Client: The target is a DUF1801 domain-containing protein from Nocardioides. Its site is made mostly of loops, with neighbouring strands and a short stretch of helix.

The target sequence is: MARKFADVESYLASFPDDVRAVLEAVRRAVLRAVPDAEETIAYDMPTYRLDGTALVHFAGWTTFVSLYPMPVFEGALETELAAYRATRGTGRFPLDRPIPYDLIEQVVRAMAAARS

The starting antibody Fv is: VH: EVKLHQSGAELVNPGASVKISCKAPGYDLAKNFLEWVKQRPGHGLEWIGEILPLSGFTNYNEKFKDKATFTADTSSNTAYMQLSSLTSDDSAVYYCAKDGFAYWGQGTTVTVSS VL: DIELTQSPSSMYASLGERVTITCKASQDIINLLNWFQQKPGKSPKTLIYHADELADGVPSRFSGSGSGQDYSLIISSLEFEDMGIYYCLQDLGEAQTFGGGTKLELK

A model of the two together, with the target as the first chain:
Amino acid sequence: MARKFADVESYLASFPDDVRAVLEAVRRAVLRAVPDAEETIAYDMPTYRLDGTALVHFAGWTTFVSLYPMPVFEGALETELAAYRATRGTGRFPLDRPIPYDLIEQVVRAMAAARS
Amino acid sequence: EVKLHQSGAELVNPGASVKISCKAPGYDLAKNFLEWVKQRPGHGLEWIGEILPLSGFTNYNEKFKDKATFTADTSSNTAYMQLSSLTSDDSAVYYCAKDGFAYWGQGTTVTVSS
Amino acid sequence: DIELTQSPSSMYASLGERVTITCKASQDIINLLNWFQQKPGKSPKTLIYHADELADGVPSRFSGSGSGQDYSLIISSLEFEDMGIYYCLQDLGEAQTFGGGTKLELK
Repeated sequence: MARKFADVESYLASFPDDVRAVLEAVRRAVLRAVPDAEETIAYDMPTYRLDGTALVHFAGWTTFVSLYPMPVFEGALETELAAYRATRGTGRFPLDRPIPYDLIEQVVRAMAAARS
Repeated sequence: EVKLHQSGAELVNPGASVKISCKAPGYDLAKNFLEWVKQRPGHGLEWIGEILPLSGFTNYNEKFKDKATFTADTSSNTAYMQLSSLTSDDSAVYYCAKDGFAYWGQGTTVTVSS
Repeated sequence: DIELTQSPSSMYASLGERVTITCKASQDIINLLNWFQQKPGKSPKTLIYHADELADGVPSRFSGSGSGQDYSLIISSLEFEDMGIYYCLQDLGEAQTFGGGTKLELK
């Protein structure tokens, strides 16, 4: 099976400099949340696994960064996430505005905590 | 119950423009994405694009980026789609949908006279 | 864009019959697939989220299954009110795309 990208570094390198910087910051936010996750490429996008099971993916697009899955949460976290909720399980973070890296870290941390 | 209400049917001349409204009484339009969908008579559904009313962010299907323009007025809780330079191919029913397609408008029929 | 191919494009079925409608994606869409029903003269209605999650108020005779590129909508026992057109939708890509639809008619 031929993979388009060998690793996350090669994935990030495929983007223009300004988008790449954003994606690098998203990558750092994910890794702050789950420093022990296995980082790999699956489905042509950065993928983070805990104990062999995929936790989260992110992808860069022309106008936004997406996060998969973005489950529905409760309380203040969901109130803040609502602005970025596209379909029920998908987050979209527009590139024409500041990316909320701390919020992304919180989401990934909450997803990891729910796994335990 | 969340209810999306769309503006009424339009009969328009080729080359004209039309603006379709979508209202969300009892639901805060601004908080998440609103979707626009096209359905030609006897054909399937086609995603036109989406708007996030809070920020004004838009994401268009490439096929429609020169045809459709999305706006929203959060004070009136109304979203709009303008279709420009109308041709017979634009004759269709147009839907708005909200909250990941959980809620759909009733549809707006646009007929471009030949 | 990610293409979705529905099969069959149309079918006839009898009341009480088990009906299966399929949707094949041009790539793995990681269960980011939704199913919709459109009854004659009505707006579409969401049946299934995330390949297999039943939407509120949808009868339990509807179910979804599948993973990767291959997904199915199942009606365990067809009722008269189930006739209409069924669509799948993916939301992995930058552009969301619908399948071509499956028209379900009573025999």

How should I read the comparisons?

Consultant: Structures and outcomes alike are computed rather than measured, so each ranking reflects how a prediction rates that variant's interface. Numbering is sequential along each chain, with no antibody scheme. Binder residues carry VH or VL, and all others are the target's.

Client: The first round is VH S55D/VL D91L, in CDR-H2 and CDR-L3. What happens?

Consultant: It ranks about the same, so the start remains the working design. VH Asp55 adds a salt bridge to Arg97, while VL Leu91 loses the aspartate's hydrogen bonds to Thr87 and Thr90. The gain and loss may cancel.

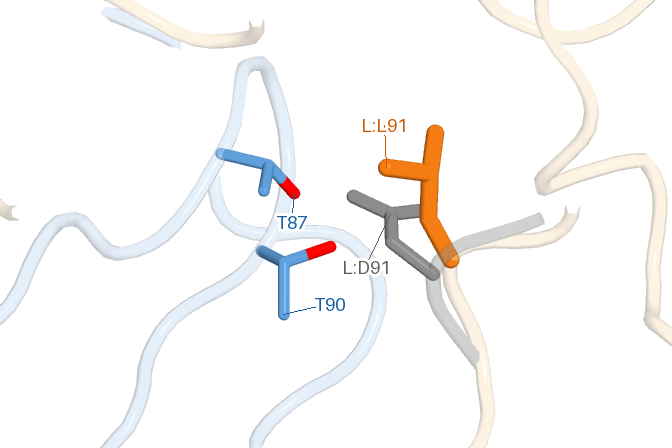
VL D91L is shown near Thr87 and Thr90, with the old side chain gray, the new one orange and target residues blue. These views use one predicted model apiece and draw its polar contacts as dashes; the text counts only contacts that most of the models share.

Client: What about VH N32Q/VL E53K, in CDR-H1 and CDR-L2?

Consultant: The ranking is essentially unchanged, and neither edit is kept. The longer VH Gln32 rests against Ala82, which the asparagine only grazes. VL position 53 has no lasting contact with either charge.

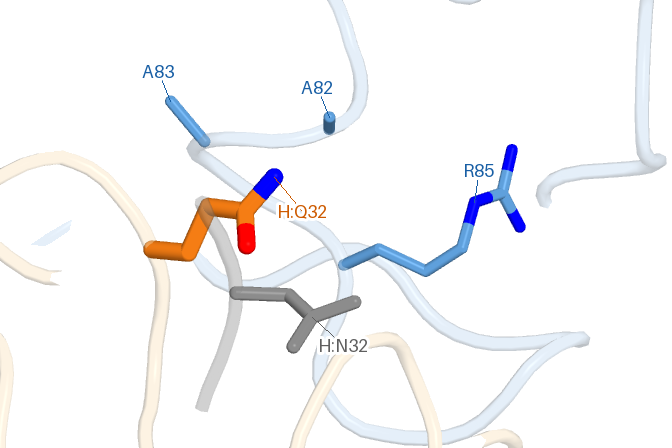
VH N32Q is shown with target Ala82, Ala83 and Arg85.

Client: And VH S55R/VL L32A, in CDR-H2 and CDR-L1?

Consultant: That ranks far worse and is dropped. No reliable placement is predicted, so the new contacts are unknown. Plausibly, an arginine at VH 55 repels Arg97, and alanine is too short to replace VL Leu32 against Tyr68.

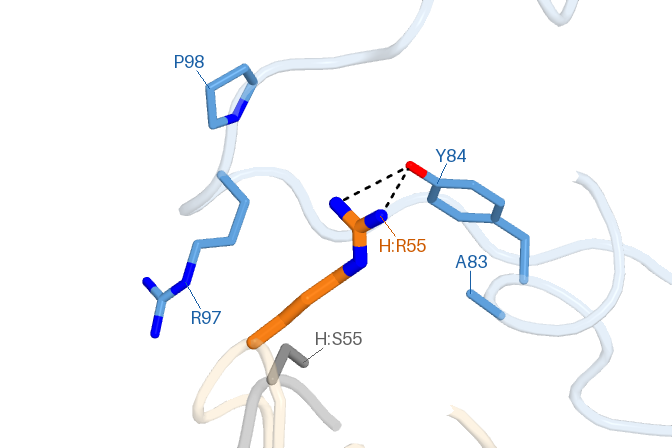
VH S55R is shown with target Ala83, Tyr84, Arg97 and Pro98.

Client: How does VL L32Q/L92F fare, in CDR-L1 and CDR-L3?

Consultant: It ranks better and becomes the working design. VL Gln32 still lies against Tyr68, and its amide adds a hydrogen bond to Thr90. VL Phe92 keeps the leucine's contacts with Met45 and Tyr68, including the backbone hydrogen bond to Tyr68. Either the new bond or the broader aromatic surface could be responsible.

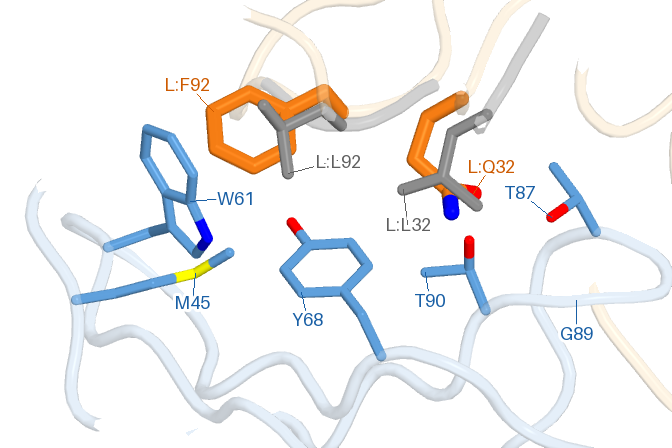
VL L32Q/L92F is shown with target Met45, Trp61, Tyr68 and Thr90.

Client: What does VH L52F do, in CDR-H2?

Consultant: It ranks worse, so leucine stays. VH Leu52 only brushes Ala83 and Pro94, whereas phenylalanine sits against Ala83. That added contact doesn't explain the decline, though the ring may fit the space poorly.

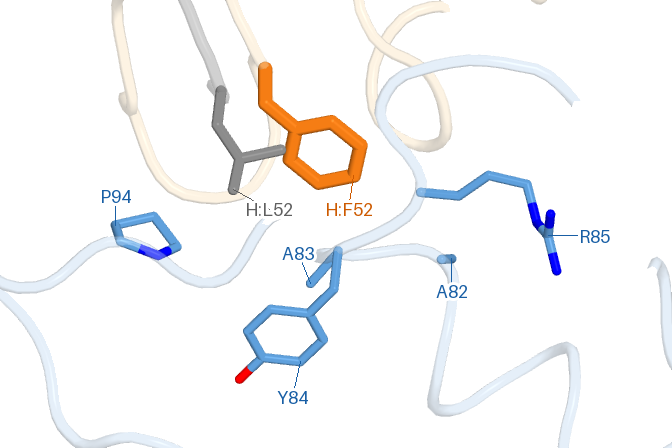
VH L52F is shown with target Ala83, Tyr84 and Pro94.

Client: Next is VH S55G/VL Y49N, in CDR-H2 and the VL framework.

Consultant: This pair ranks better, and both edits carry forward. VH Gly55 largely gives up the serine's contact with Arg97, and the backbone hydrogen bond to that arginine passes to VH Leu54. Glycine's flexibility may let the loop adjust. VL Asn49 touches Arg88 just as the tyrosine does, and the two contributions can't be separated.

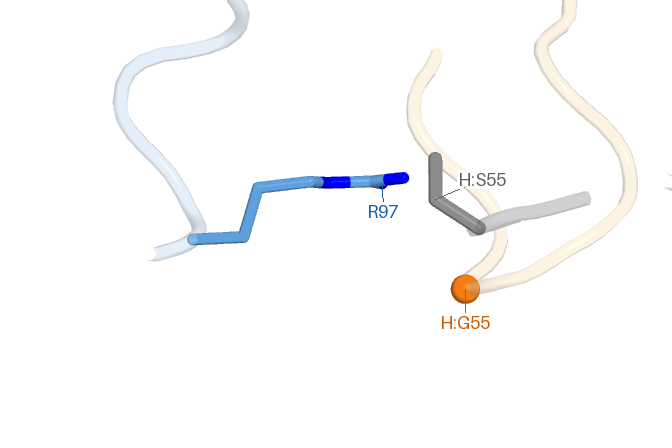
VH S55G is shown with target Arg97.

Client: What about VH L52T/G55D, both in CDR-H2?

Consultant: It ranks worse and is set aside. VH Asp55 forms a salt bridge with Arg97 and takes the backbone hydrogen bond back from VH Leu54, while VH Thr52 loses the leucine's light contacts. The charge pair apparently doesn't make up for replacing leucine, glycine or both.

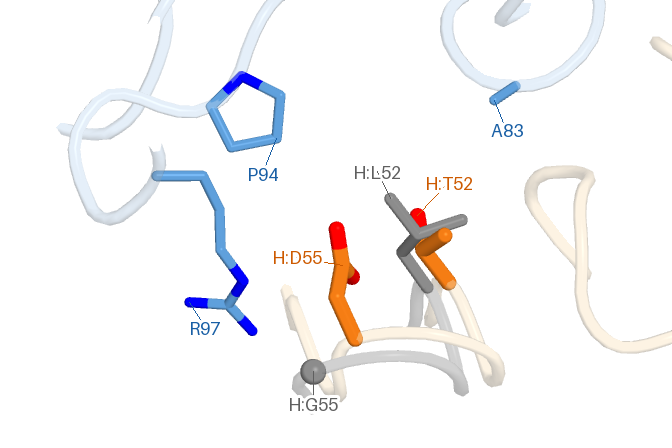
VH L52T/G55D is shown with target Ala83, Pro94 and Arg97.

Client: And VH E50M/G100S, in CDR-H2 and CDR-H3?

Consultant: The result ranks better, making this the working design. VH Met50 trades the glutamate's salt bridge with Arg92 for packing against it. Where glycine only skims the target, VH Ser100 hydrogen-bonds to the Ala86 backbone and touches Thr87. Nearby, Thr63 switches hydrogen-bond partners from VL Glu94 to VH Asn59. Burying a charge is costly, which may be why the salt bridge is dispensable.

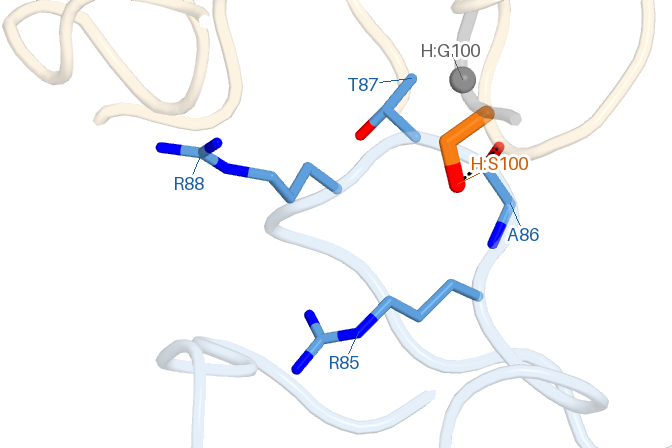
VH G100S is shown with target Arg85, Ala86, Thr87 and Arg88.

Client: How about VH K31N/S100A, in CDR-H1 and CDR-H3?

Consultant: That one ranks worse, and the working design stands. VH position 31 grazes Ala83 either way. VH Ala100 still touches Thr87 but has no hydroxyl for the Ala86 backbone, which makes it the likelier cause. VH Met50 also loses Arg92, and VH Asn59 its bond to Thr63.

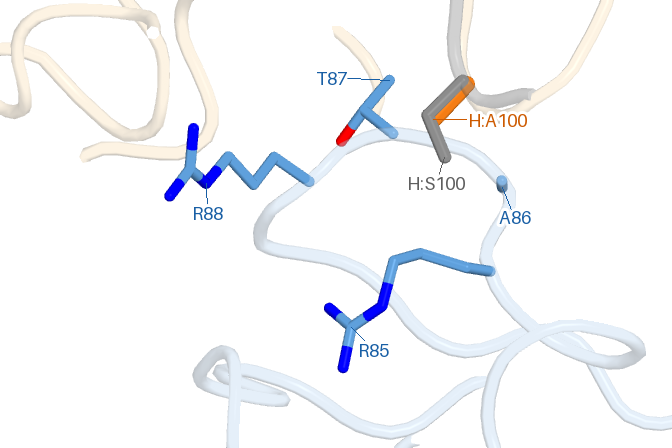
VH S100A is shown with target Arg85, Ala86, Thr87 and Arg88.

Client: What comes of VH F33L, in CDR-H1?

Consultant: It ranks worse, so phenylalanine is retained. The ring spans Tyr84, Arg85, Arg92 and Pro94, while leucine reaches only Arg85. A broad, flat face seems to suit this patch of rings and long arginine side chains.

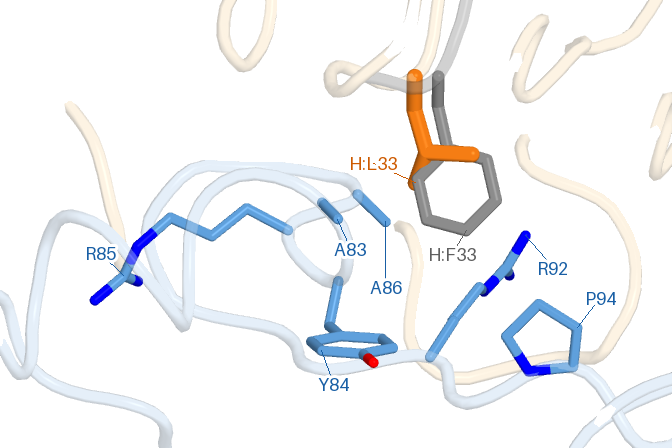
VH F33L is shown with target Tyr84, Arg85, Arg92 and Pro94.

Client: The next round is VH S100M/F101Y, both in CDR-H3.

Consultant: Together they rank worse, and neither is adopted. VH Met100 lies along Arg85, Thr87 and Arg88 but loses the hydrogen bond to Ala86. VH Tyr101 meets Thr87 as the phenylalanine does. As with alanine, the missing serine hydroxyl may be what matters.

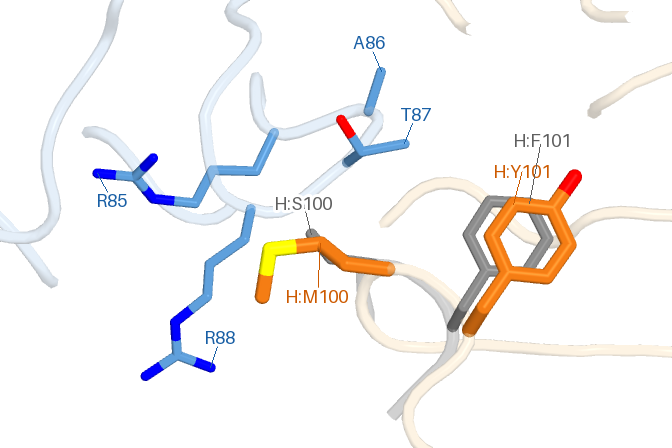
VH S100M/F101Y is shown with target Arg85, Ala86, Thr87 and Arg88.

Client: And VH G55E/VL G93W, in CDR-H2 and CDR-L3?

Consultant: It ranks far worse, so both glycines stay. VH Glu55 only brushes Arg97, with no salt bridge. VL Trp93 reaches Trp61 and keeps the backbone hydrogen bond to Arg92, but VH Ser100 loses its bond to Ala86 and VH Phe101 leaves Thr87. The added bulk may shift CDR-H3 away from the target.

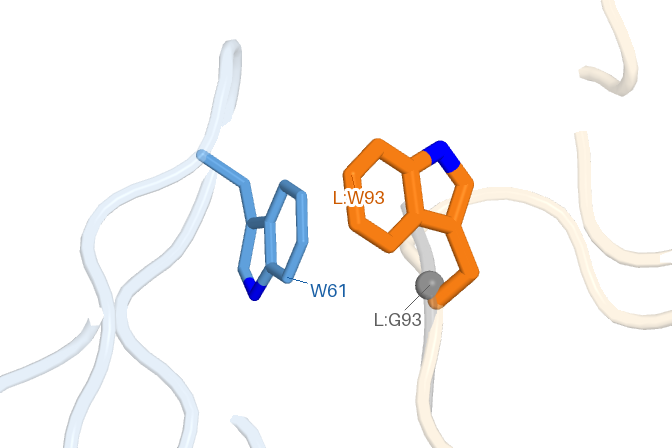
VL G93W is shown with target Trp61.

Client: What about VL D91N/E94N, both in CDR-L3?

Consultant: This also ranks far worse and is discarded. VL Asn91 gains a backbone hydrogen bond to Arg92 but loses the bonds to Thr87 and Thr90. VL Asn94 keeps only Trp61, losing Phe64 and the bonds to Thr62 and Arg92. Carboxylates accept hydrogen bonds well from threonine hydroxyls, and these amides seem poor substitutes.

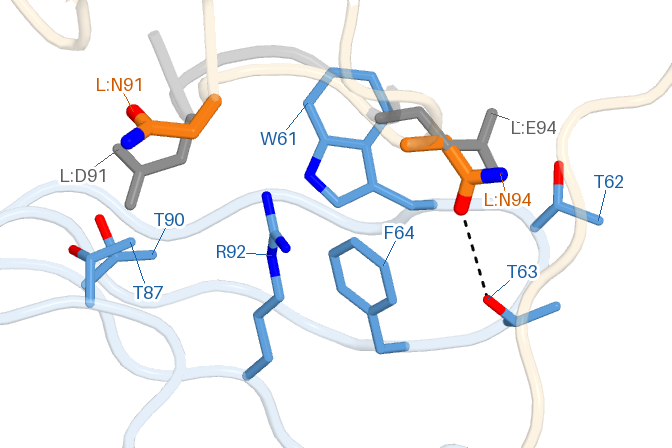
VL D91N/E94N is shown with target Trp61, Thr62, Thr87, Thr90 and Arg92.

Client: How does VH F57Y do, in CDR-H2?

Consultant: It ranks better and joins the working design. The ring stays against Thr63, Pro94 and Asp96, leaves Phe64, and gains a hydrogen bond to Thr63. VH Asn59 also picks up one to Arg92. The hydroxyl is the only chemical difference, and it probably helps by extending this polar network.

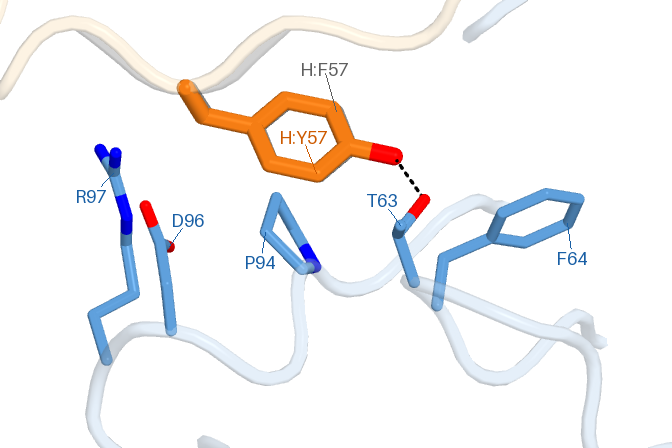
VH F57Y is shown with target Thr63, Phe64, Pro94 and Asp96.

Client: And VH L52Y/L54N, in the same loop?

Consultant: The pair ranks far worse, so the leucines remain. VH Tyr52 presses against Ala83 and Arg97, and VH Asn54 preserves the backbone hydrogen bond to Arg97. However, VH Met50 loses its packing and VH Asn59 its bond at Arg92. A ring at VH 52 may displace the loop, consistent with the phenylalanine result, though the other edit could contribute.

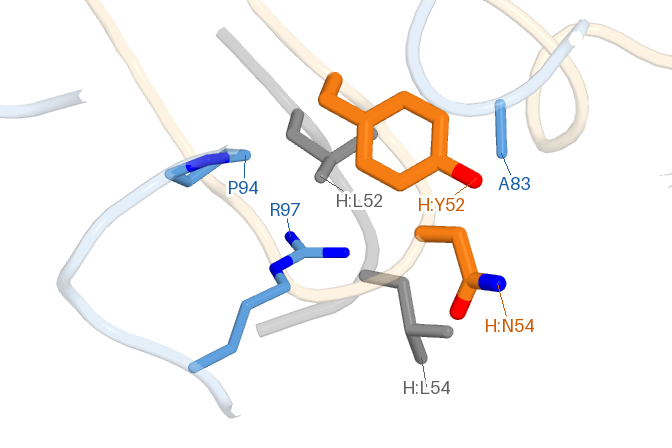
VH L52Y/L54N is shown with target Ala83, Pro94 and Arg97.

Client: What happens with VH F33L/VL D91N?

Consultant: It ranks far worse and isn't kept. The predicted complex is too uncertain to read contacts from. Presumably, losing the ring against Tyr84, Arg92 and Pro94 compounds the loss of the carboxylate at Thr87 and Thr90.

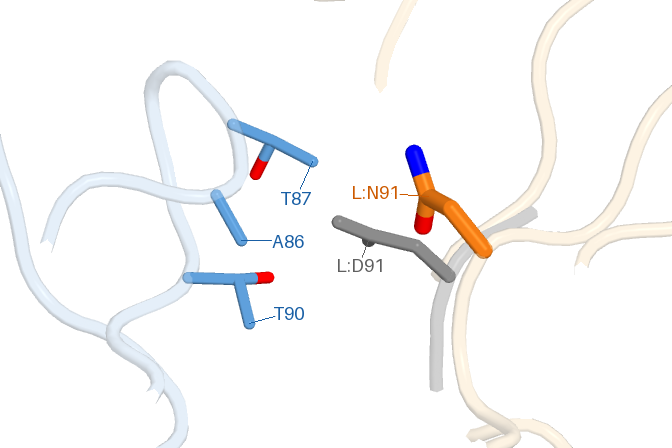
VL D91N is shown with target Ala86, Thr87 and Thr90.

Client: Which design is best overall?

Consultant: The one carrying VH E50M/S55G/F57Y/G100S and VL L32Q/Y49N/L92F. It ranks far better than the start, and its interface is predicted with confidence.

Its sequence is: VH: EVKLHQSGAELVNPGASVKISCKAPGYDLAKNFLEWVKQRPGHGLEWIGMILPLGGYTNYNEKFKDKATFTADTSSNTAYMQLSSLTSDDSAVYYCAKDSFAYWGQGTTVTVSS VL: DIELTQSPSSMYASLGERVTITCKASQDIINQLNWFQQKPGKSPKTLINHADELADGVPSRFSGSGSGQDYSLIISSLEFEDMGIYYCLQDFGEAQTFGGGTKLELK

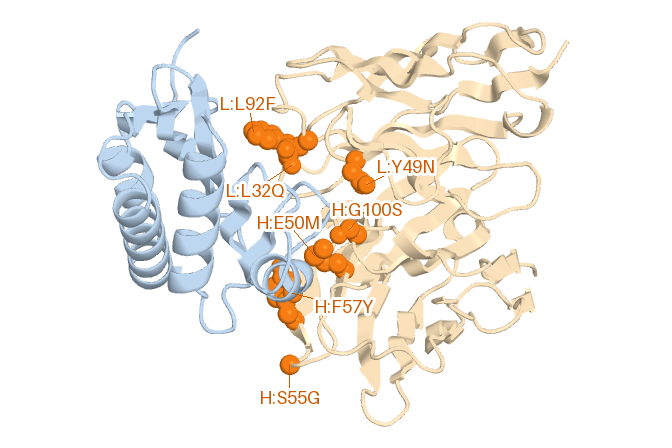
The whole final complex is shown with the target pale blue, the binder pale orange and side chains that differ from the start as orange spheres.

Client: So what does this target want from a binder?

Consultant: The predictions favor hydrogen-bond partners for its loop threonines and backbone. That means carboxylates at VL 91 for Thr87 and Thr90 and at VL 94 for Thr62, glutamine at VL 32 for Thr90, and a small hydroxyl side chain at VH 100 for Ala86. They also favor aromatic rings at VH 33 across Tyr84, Arg85, Arg92 and Pro94, and at VL 92 on Met45 and Tyr68, plus tyrosine at VH 57 for Thr63. Methionine is accommodated at VH 50 beside Arg92. Of these, only the preferences at VH 33 and VH 57 rest on single edits.

The predictions argue against rings at VH 52, large replacements for the glycines at VH 55 and VL 93, and swapping both CDR-L3 acids for asparagine. Neither variant with a salt bridge to Arg97 ranks better, so an added charge pair is no guarantee of better predicted binding.